Scientist: Which surface does the binder cover on our target, the RusA-like crossover junction endodeoxyribonuclease from Actinomyces? The binder is a nanobody, numbered sequentially along its chain.

Target sequence: MTTNAITTGAGVLVWEAPMRLAAADVLTGNGRDGRREKIRKTRAIRTVAEATARYRRAPHLHRARIVIGVDYPDRRRRDIHNLHWTVKPLVDGLTRAGLLPDDDDRHLDGITLQPSGRLSPKILGQRTYTFHIHVYQEPQP

Starting nanobody: QLQLVESGGGLVQAGGSMRLSCAASRNIGFFYMGWHRQAPGKQRELVAKILVLSTSYADSVKGRFTISRDNTKNTVYLQMNSLKVEDTAVYYCAALHSSEVFEYWGQGTQVTVSS

Predicted starting complex, target first:
Amino acid sequence: MTTNAITTGAGVLVWEAPMRLAAADVLTGNGRDGRREKIRKTRAIRTVAEATARYRRAPHLHRARIVIGVDYPDRRRRDIHNLHWTVKPLVDGLTRAGLLPDDDDRHLDGITLQPSGRLSPKILGQRTYTFHIHVYQEPQP
Amino acid sequence: QLQLVESGGGLVQAGGSMRLSCAASRNIGFFYMGWHRQAPGKQRELVAKILVLSTSYADSVKGRFTISRDNTKNTVYLQMNSLKVEDTAVYYCAALHSSEVFEYWGQGTQVTVSS
Repeated sequence: MTTNAITTGAGVLVWEAPMRLAAADVLTGNGRDGRREKIRKTRAIRTVAEATARYRRAPHLHRARIVIGVDYPDRRRRDIHNLHWTVKPLVDGLTRAGLLPDDDDRHLDGITLQPSGRLSPKILGQRTYTFHIHVYQEPQP
Repeated sequence: QLQLVESGGGLVQAGGSMRLSCAASRNIGFFYMGWHRQAPGKQRELVAKILVLSTSYADSVKGRFTISRDNTKNTVYLQMNSLKVEDTAVYYCAALHSSEVFEYWGQGTQVTVSS
């Protein structure tokens, strides 16, 4: 490796940050949360993501691709697609911090959500998920 | 960097109530927050914590103490009800964001519960 920047075939990594949530605060769409609780969690996730982006000085881009690696709290099998309930407000929060003007198709080339293969640590005795956010800017030919 | 300042401590009779406040120097929306206490001759112990929405408490205070926060005021609270002499301690506010341990600490506020 000749630099700290990680280049994929689609673009250049321009920003990354971890975002950690207690397992109880993650939305998976499993049906155990009532409507009020889902709304509270959605707002909380969005707020934490916005604050993370501002604190870690996320760039202001016209277009980006986002890749999120997920550290689970344990090795149980899970359907990663259920985490889109958490990823939606997460990306909304990044957009509110100014990462993109809007999170529609004109500005967001895509969101890839994948397991990282690592486990998330307990924080203060509570099980957590860690979302490793990677933001790529597409180069021009 | 984050600066934390506790207030609201003092003398209170057993069975009484008291609310501690912890003012932060900047937005705390992405910080995990906790209250610790240290009685004379004892080790510092975590009393309550809040990770985004999830709260937890030491067994000795469960049902009596409530942690909450107001992100618009950058303030964390500890509501202490049904106070006991054993709750006498210096109470510290603490914060972390990406570490596995608390990184930022206030100077503490004394709580004294008289019988």

Colleague: It covers a helical face from Arg40 to Arg56, a neighboring stretch around Arg20 and Asp25, and a loop bearing Pro121, Ile123, Leu124 and Gln126. All structures and outcomes here come from computation, with nothing measured in an assay.

Scientist: The starting nanobody is our first working design. What happens with Leu96Ile in CDR3?

Colleague: Predicted binding is weaker. Leu96 rests against Ile123 and Leu124 of the target loop, and the variant cannot be placed reliably. Isoleucine is just as hydrophobic but branches nearer the backbone, so shape may matter here.

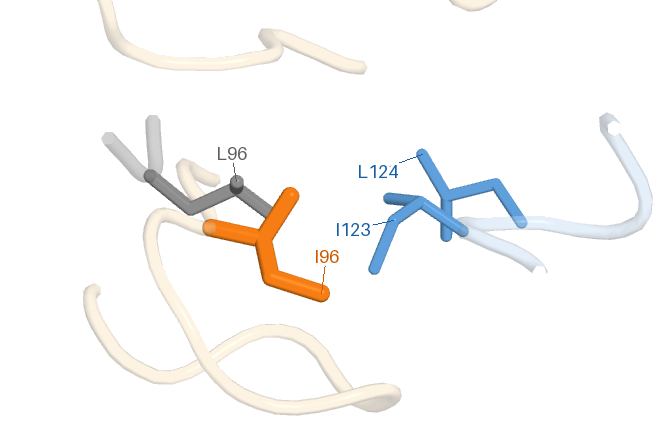
Leu96Ile beside target Ile123 and Leu124, with the old side chain gray, the new one orange and target residues blue. The close-ups each come from a single predicted structure, whose polar contacts are dashed; only those that persist from model to model count as bonds in the text.

Scientist: What about Tyr32Asn in CDR1?

Colleague: It is computed to be unfavorable. Tyr32 hydrogen-bonds to the backbone of target Arg20 and also lies against Ile123. The variant's pose is uncertain, but asparagine is probably too short to link strand and loop this way.

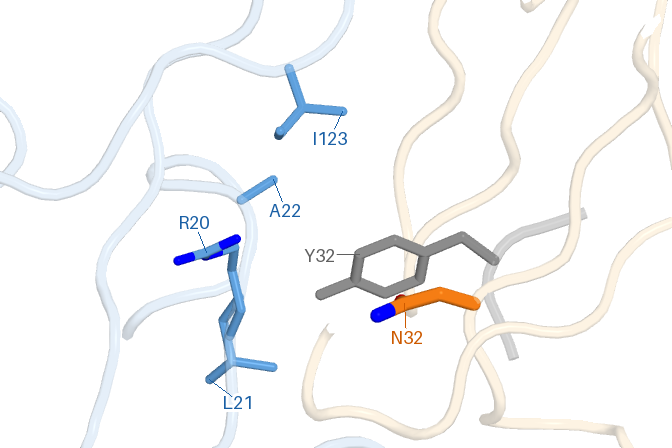
Tyr32Asn with target Arg20, Leu21, Ala22 and Ile123.

Scientist: And Ser98Met in CDR3?

Colleague: That variant is less likely to bind, by the model. Ser98 only grazes target Arg20 and Arg56. A longer, nonpolar side chain may sit poorly near those arginines, though there is no dependable pose to show it.

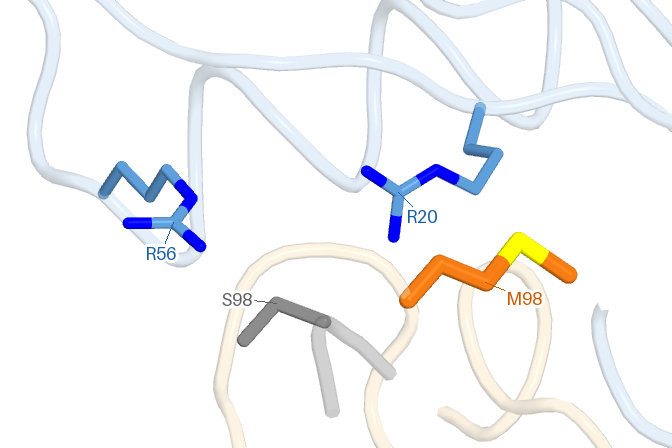
Ser98Met laid onto the earlier design's pose, with target Arg20 and Arg56.

Scientist: How does Phe30Pro in CDR1 fare?

Colleague: It is predicted to bind much more tightly and becomes the working design. Phe30 contacts Ala51 and Tyr55 on the target helix; proline keeps both and adds Thr52. Binder Val52 also gains contact with target Leu21 and Ala44, while binder Leu51 leaves Ile123. The compact ring may stiffen CDR1 and let the nanobody settle more snugly on the helix.

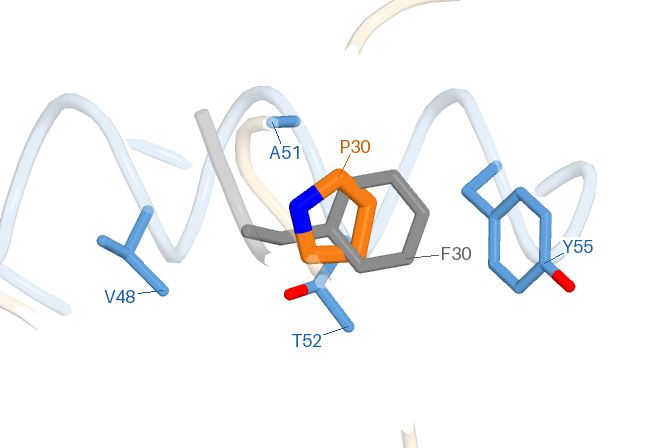
Phe30Pro with target Val48, Ala51, Thr52 and Tyr55.

Scientist: With Pro30 in place, what does Glu100Asp do in CDR3?

Colleague: It is predicted to be deleterious. Glu100 leans on target Pro121 and Ile123, which aspartate only brushes, and binder Ser98 loses a backbone hydrogen bond to target Arg20. The charge is unchanged, so the missing methylene, and the reach it gives, is the likely cause.

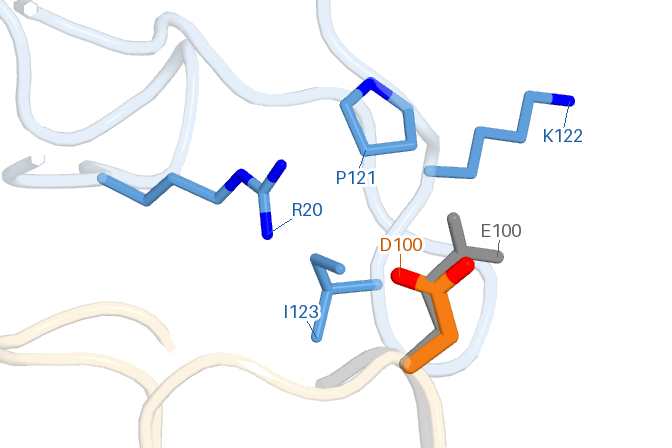
Glu100Asp with target Arg20, Pro121, Lys122 and Ile123.

Scientist: What comes of Ser54Arg in CDR2?

Colleague: Predicted binding is much weaker. Ser54 hydrogen-bonds to target Asp25 through both its backbone and its hydroxyl. Arginine might seem a natural partner for aspartate, but the variant has no trustworthy pose, perhaps because that close arrangement is disturbed.

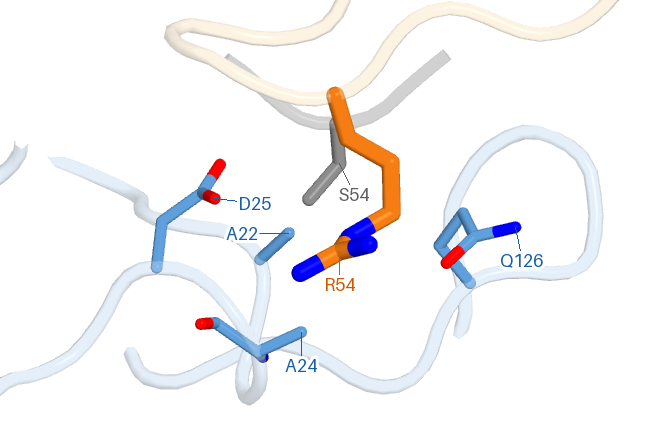
Ser54Arg with target Ala22, Ala24, Asp25 and Gln126.

Scientist: And the trial of Gly29Trp in CDR1?

Colleague: It is computed to be favorable, so Trp29 joins Pro30 in the working design. Glycine scarcely reaches target Val48 and Ala51, whereas tryptophan lies against Thr47 and Val48, plausibly covering helix surface that was left exposed. Elsewhere, binder Ser98 gains a hydrogen bond to target Arg56, and binder Val52 loses its contacts with Leu21 and Ala44.

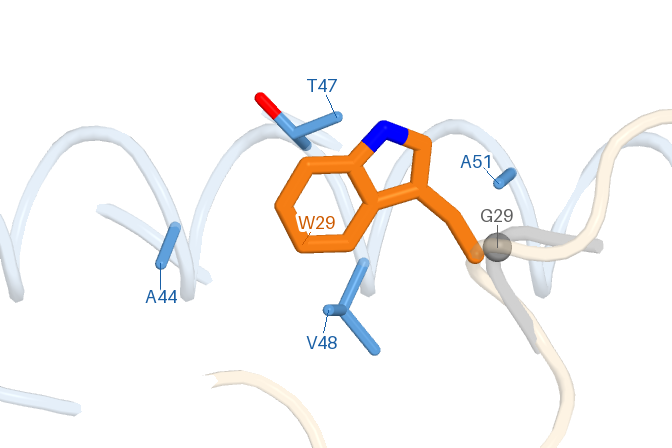
Gly29Trp with target Ala44, Thr47, Val48 and Ala51.

Scientist: What about Trp29Phe at that same position?

Colleague: It is predicted to bind much more weakly, so tryptophan stays. Phenylalanine still meets target Thr47 and Val48 and even adds Ala51, so the contacts alone do not explain the drop. The indole's greater size or particular shape may matter.

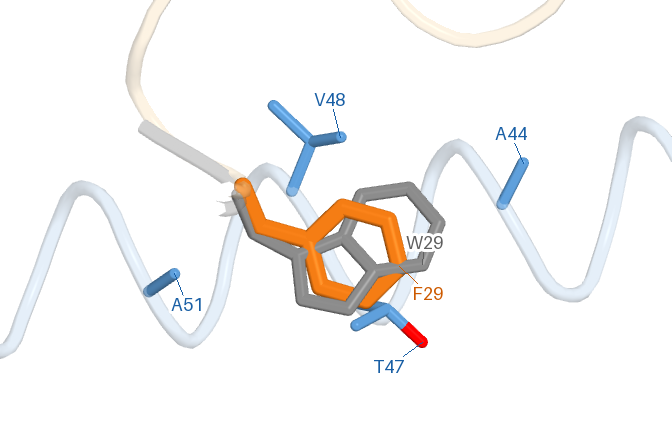
Trp29Phe with target Ala44, Thr47, Val48 and Ala51.

Scientist: How does Tyr104Val, at the end of CDR3, turn out?

Colleague: It is predicted to be strongly deleterious. Tyr104 only skims target Tyr55, and valine makes no consistent contact. Yet binder Pro30 loses Tyr55, and binder Tyr32 and Lys49 lose their hydrogen bonds to the backbones of target Arg20 and Leu124. The tyrosine may support the nanobody's own loops.

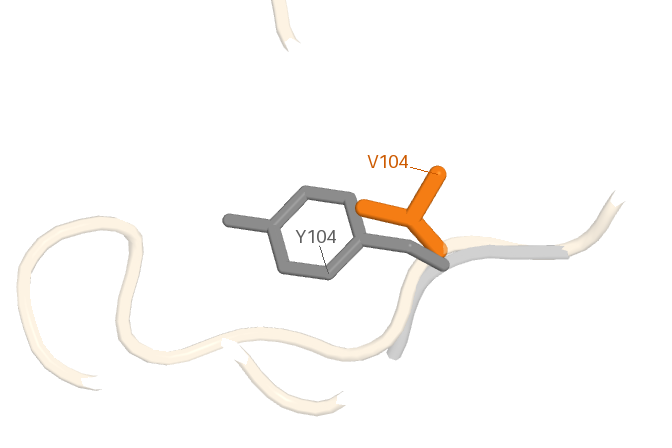
Tyr104Val with the old binder laid onto the new pose and no target residue close enough to be drawn.

Scientist: What does Ser54Arg do now that Trp29 is present?

Colleague: It is computed to be unfavorable here too. Arginine forms a salt bridge with target Asp25, contacts Ala24 and Asp25, and hydrogen-bonds to the Ala24 backbone. However, serine's hydrogen bonds to Asp25 are gone, and the new positive charge sits near target Lys41, which may outweigh those gains. Binder Trp29 also picks up target Ala51, while binder Leu51 loses Ala22.

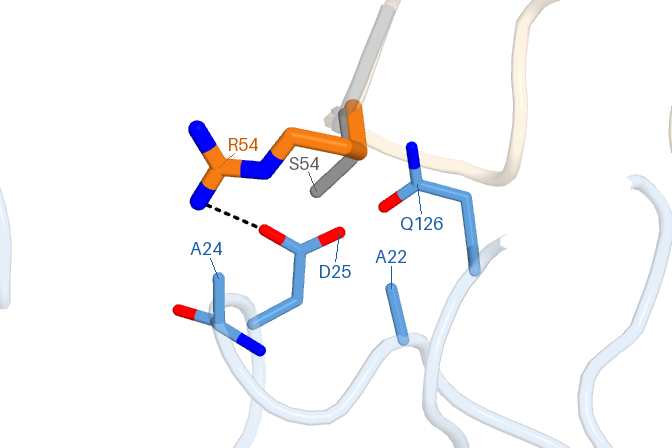
Ser54Arg in the Trp29 design, with target Ala22, Ala24, Asp25 and Gln126.

Scientist: And Leu51Asn in CDR2?

Colleague: The variant is far less likely to bind, by the model. In the working design, Leu51 sits against target Ala22 and Gln126. No reliable pose emerges with asparagine, whose polar amide probably substitutes poorly for that nonpolar packing.

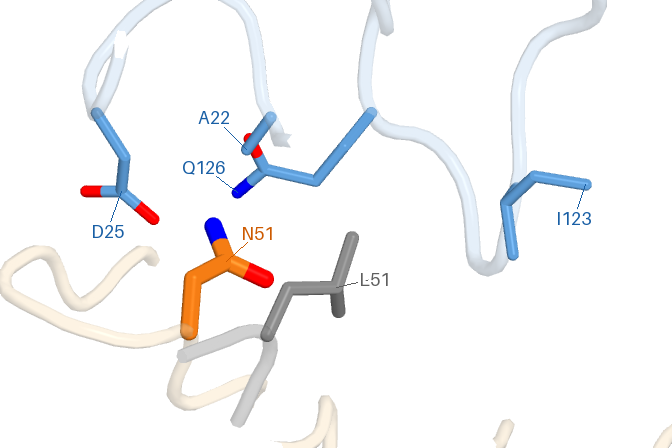
Leu51Asn with target Ala22, Asp25, Ile123 and Gln126.

Scientist: What happens with Ser99Trp in CDR3?

Colleague: Predicted binding is much weaker. Serine lightly touches target Arg20 and Ile123. Tryptophan instead lies against Ala51, Thr52, Tyr55 and Arg56, with a backbone hydrogen bond to Arg56, and the nanobody shifts. Binder Ser98 and Glu103 gain contacts, but Trp29 loses target Val48, and Pro30 and Phe31 lose Tyr55. The new ring seems to claim the helix at CDR1's expense.

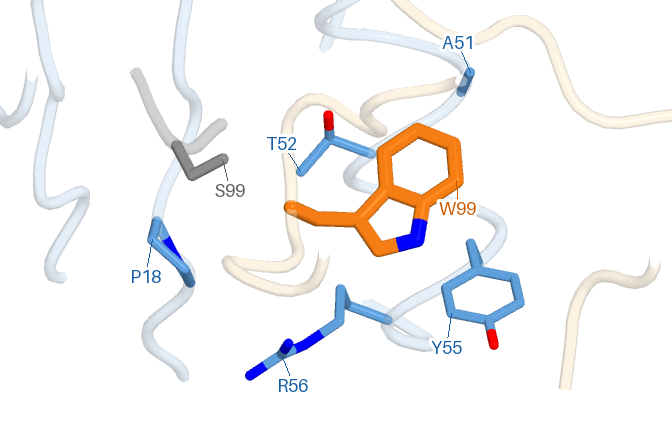
Ser99Trp with the old binder laid onto the new pose, beside target Pro18, Ala51, Thr52, Tyr55 and Arg56.

Scientist: How about His97Ser, also in CDR3?

Colleague: It is computed to be highly unfavorable. His97 rests on target Tyr55 and hydrogen-bonds to Arg56. Serine retains only a faint contact with Arg56, and binder Leu96 loses target Ile123. Serine appears too small for either of histidine's roles.

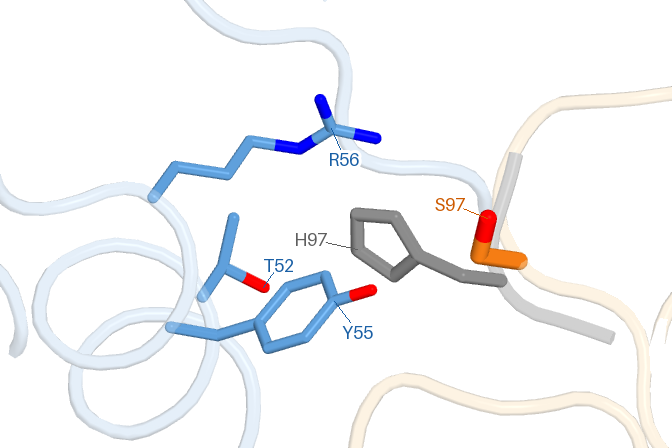
His97Ser with target Thr52, Tyr55 and Arg56.

Scientist: What does the replacement Val52Tyr do in CDR2?

Colleague: The variant is predicted to bind more weakly. Tyrosine keeps valine's contact with target Val48 and adds Leu21, but binder Tyr32 loses its packing against Arg20 and its hydrogen bond to the Leu21 backbone. The bulky ring may compete with Tyr32 for that strand.

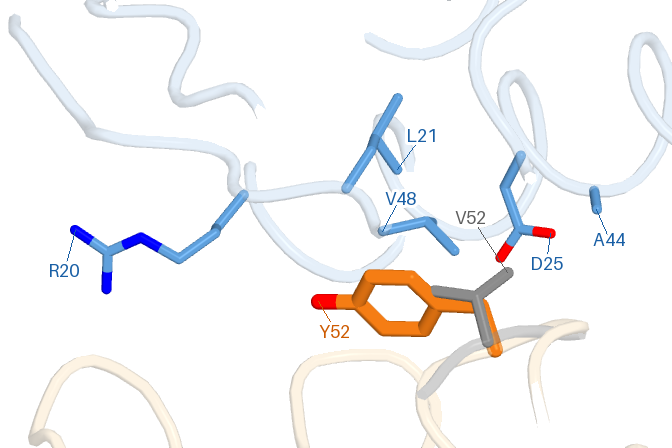
Val52Tyr with target Arg20, Leu21, Asp25, Ala44 and Val48.

Scientist: And Asn27Met in CDR1?

Colleague: It is predicted to be strongly deleterious. Both side chains hardly touch target Ala51, so direct contact offers no explanation. Elsewhere, binder Arg26 loses target Tyr55, Tyr32 loses Ile123, and His97 loses its hydrogen bond to Arg56. Asparagine may help set the shape of CDR1.

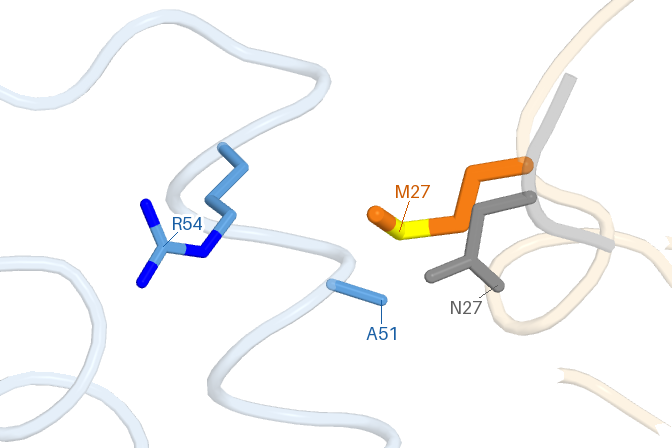
Asn27Met with target Ala51 and Arg54.

Scientist: How does Ser54Met in CDR2 fare?

Colleague: Predicted binding is stronger, and Met54 enters the working design. It gives up serine's side-chain hydrogen bond to target Asp25 but keeps the backbone one and reaches Gln126. Binder Val52 regains Leu21 and Ala44 and adds a backbone hydrogen bond to Asp25, although Tyr32 loses its packing against Arg20 and its bond to Leu21. Unlike arginine, methionine seems to add reach while preserving the backbone bond and bringing no charge near Lys41.

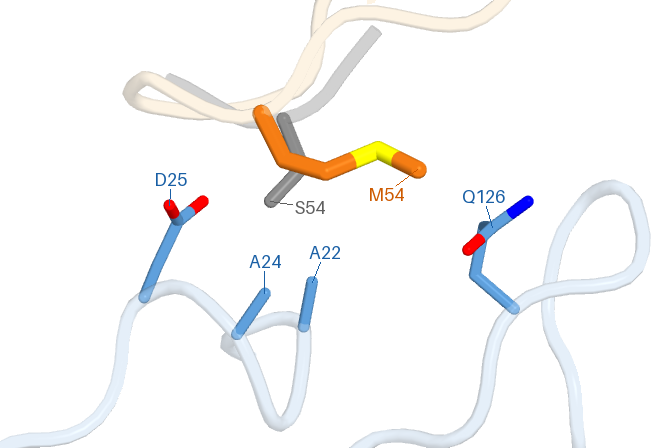
Ser54Met with target Ala22, Ala24, Asp25 and Gln126.

Scientist: What about His97Gln in CDR3?

Colleague: The variant is much less likely to bind, by the model. Glutamine keeps the contact with target Tyr55 but lacks the hydrogen bond to Arg56. Binder Met54 gains target Ala24, while Pro30 loses Thr52 and Ser98 loses its backbone bond to Arg20. Together with the serine trial, this suggests the position needs both packing and a well-aimed hydrogen bond.

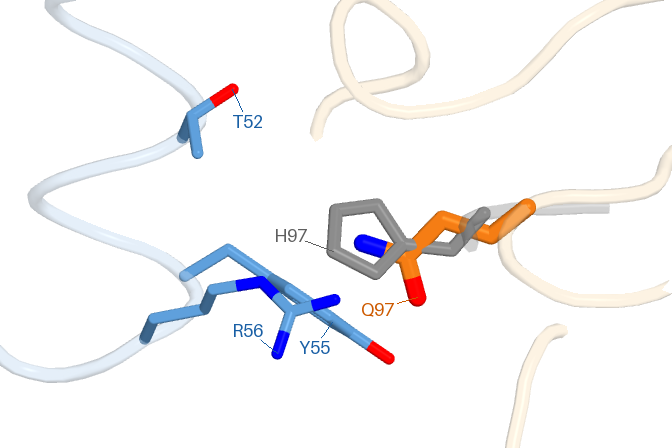
His97Gln with target Thr52, Tyr55 and Arg56.

Scientist: Which design is best overall?

Colleague: The one carrying Gly29Trp, Phe30Pro and Ser54Met. It is predicted to bind much more tightly than the starting nanobody, and its interface is modelled with confidence.

Final sequence: QLQLVESGGGLVQAGGSMRLSCAASRNIWPFYMGWHRQAPGKQRELVAKILVLMTSYADSVKGRFTISRDNTKNTVYLQMNSLKVEDTAVYYCAALHSSEVFEYWGQGTQVTVSS

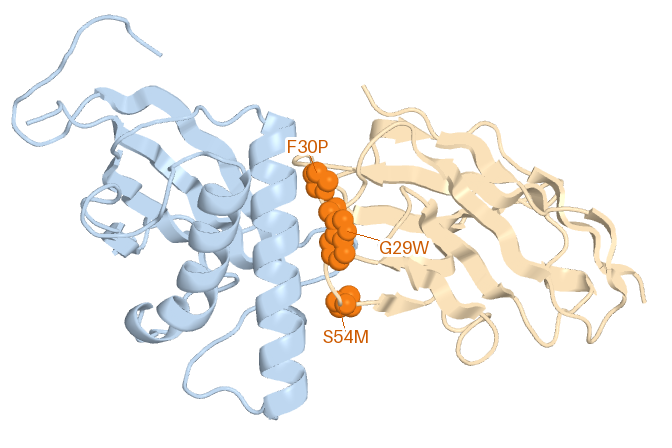
The whole final complex, with the target pale blue, the binder pale orange and the side chains that differ from the start as orange spheres.

Scientist: So what does this target want from a binder?

Colleague: Along the target helix, the predictions favor tryptophan at binder position 29 over Thr47 and Val48, a compact proline at 30 against Ala51, Thr52 and Tyr55, and histidine at 97 to engage both Tyr55 and Arg56.

Around target Asp25, they favor hydrogen bonds from the backbone of binder residues 52 to 54, with nonpolar side chains along that stretch: Leu51, a modestly sized Val52, Leu53 and Met54. At the target loop, they favor the shape of binder Leu96 and the reach of Tyr32 and Glu100. Binder Lys49 and Phe102 also contact that loop, though they, like Leu53, are untested.

The predictions disfavor arginine at binder position 54, shorter side chains at 32 and 100, and the bulkier replacements tried at 52, 98 and 99. They also favor keeping binder Asn27 and Tyr104, which hardly meet the target but may support the loops that do. A new contact has to be weighed against what it displaces across the rest of the interface.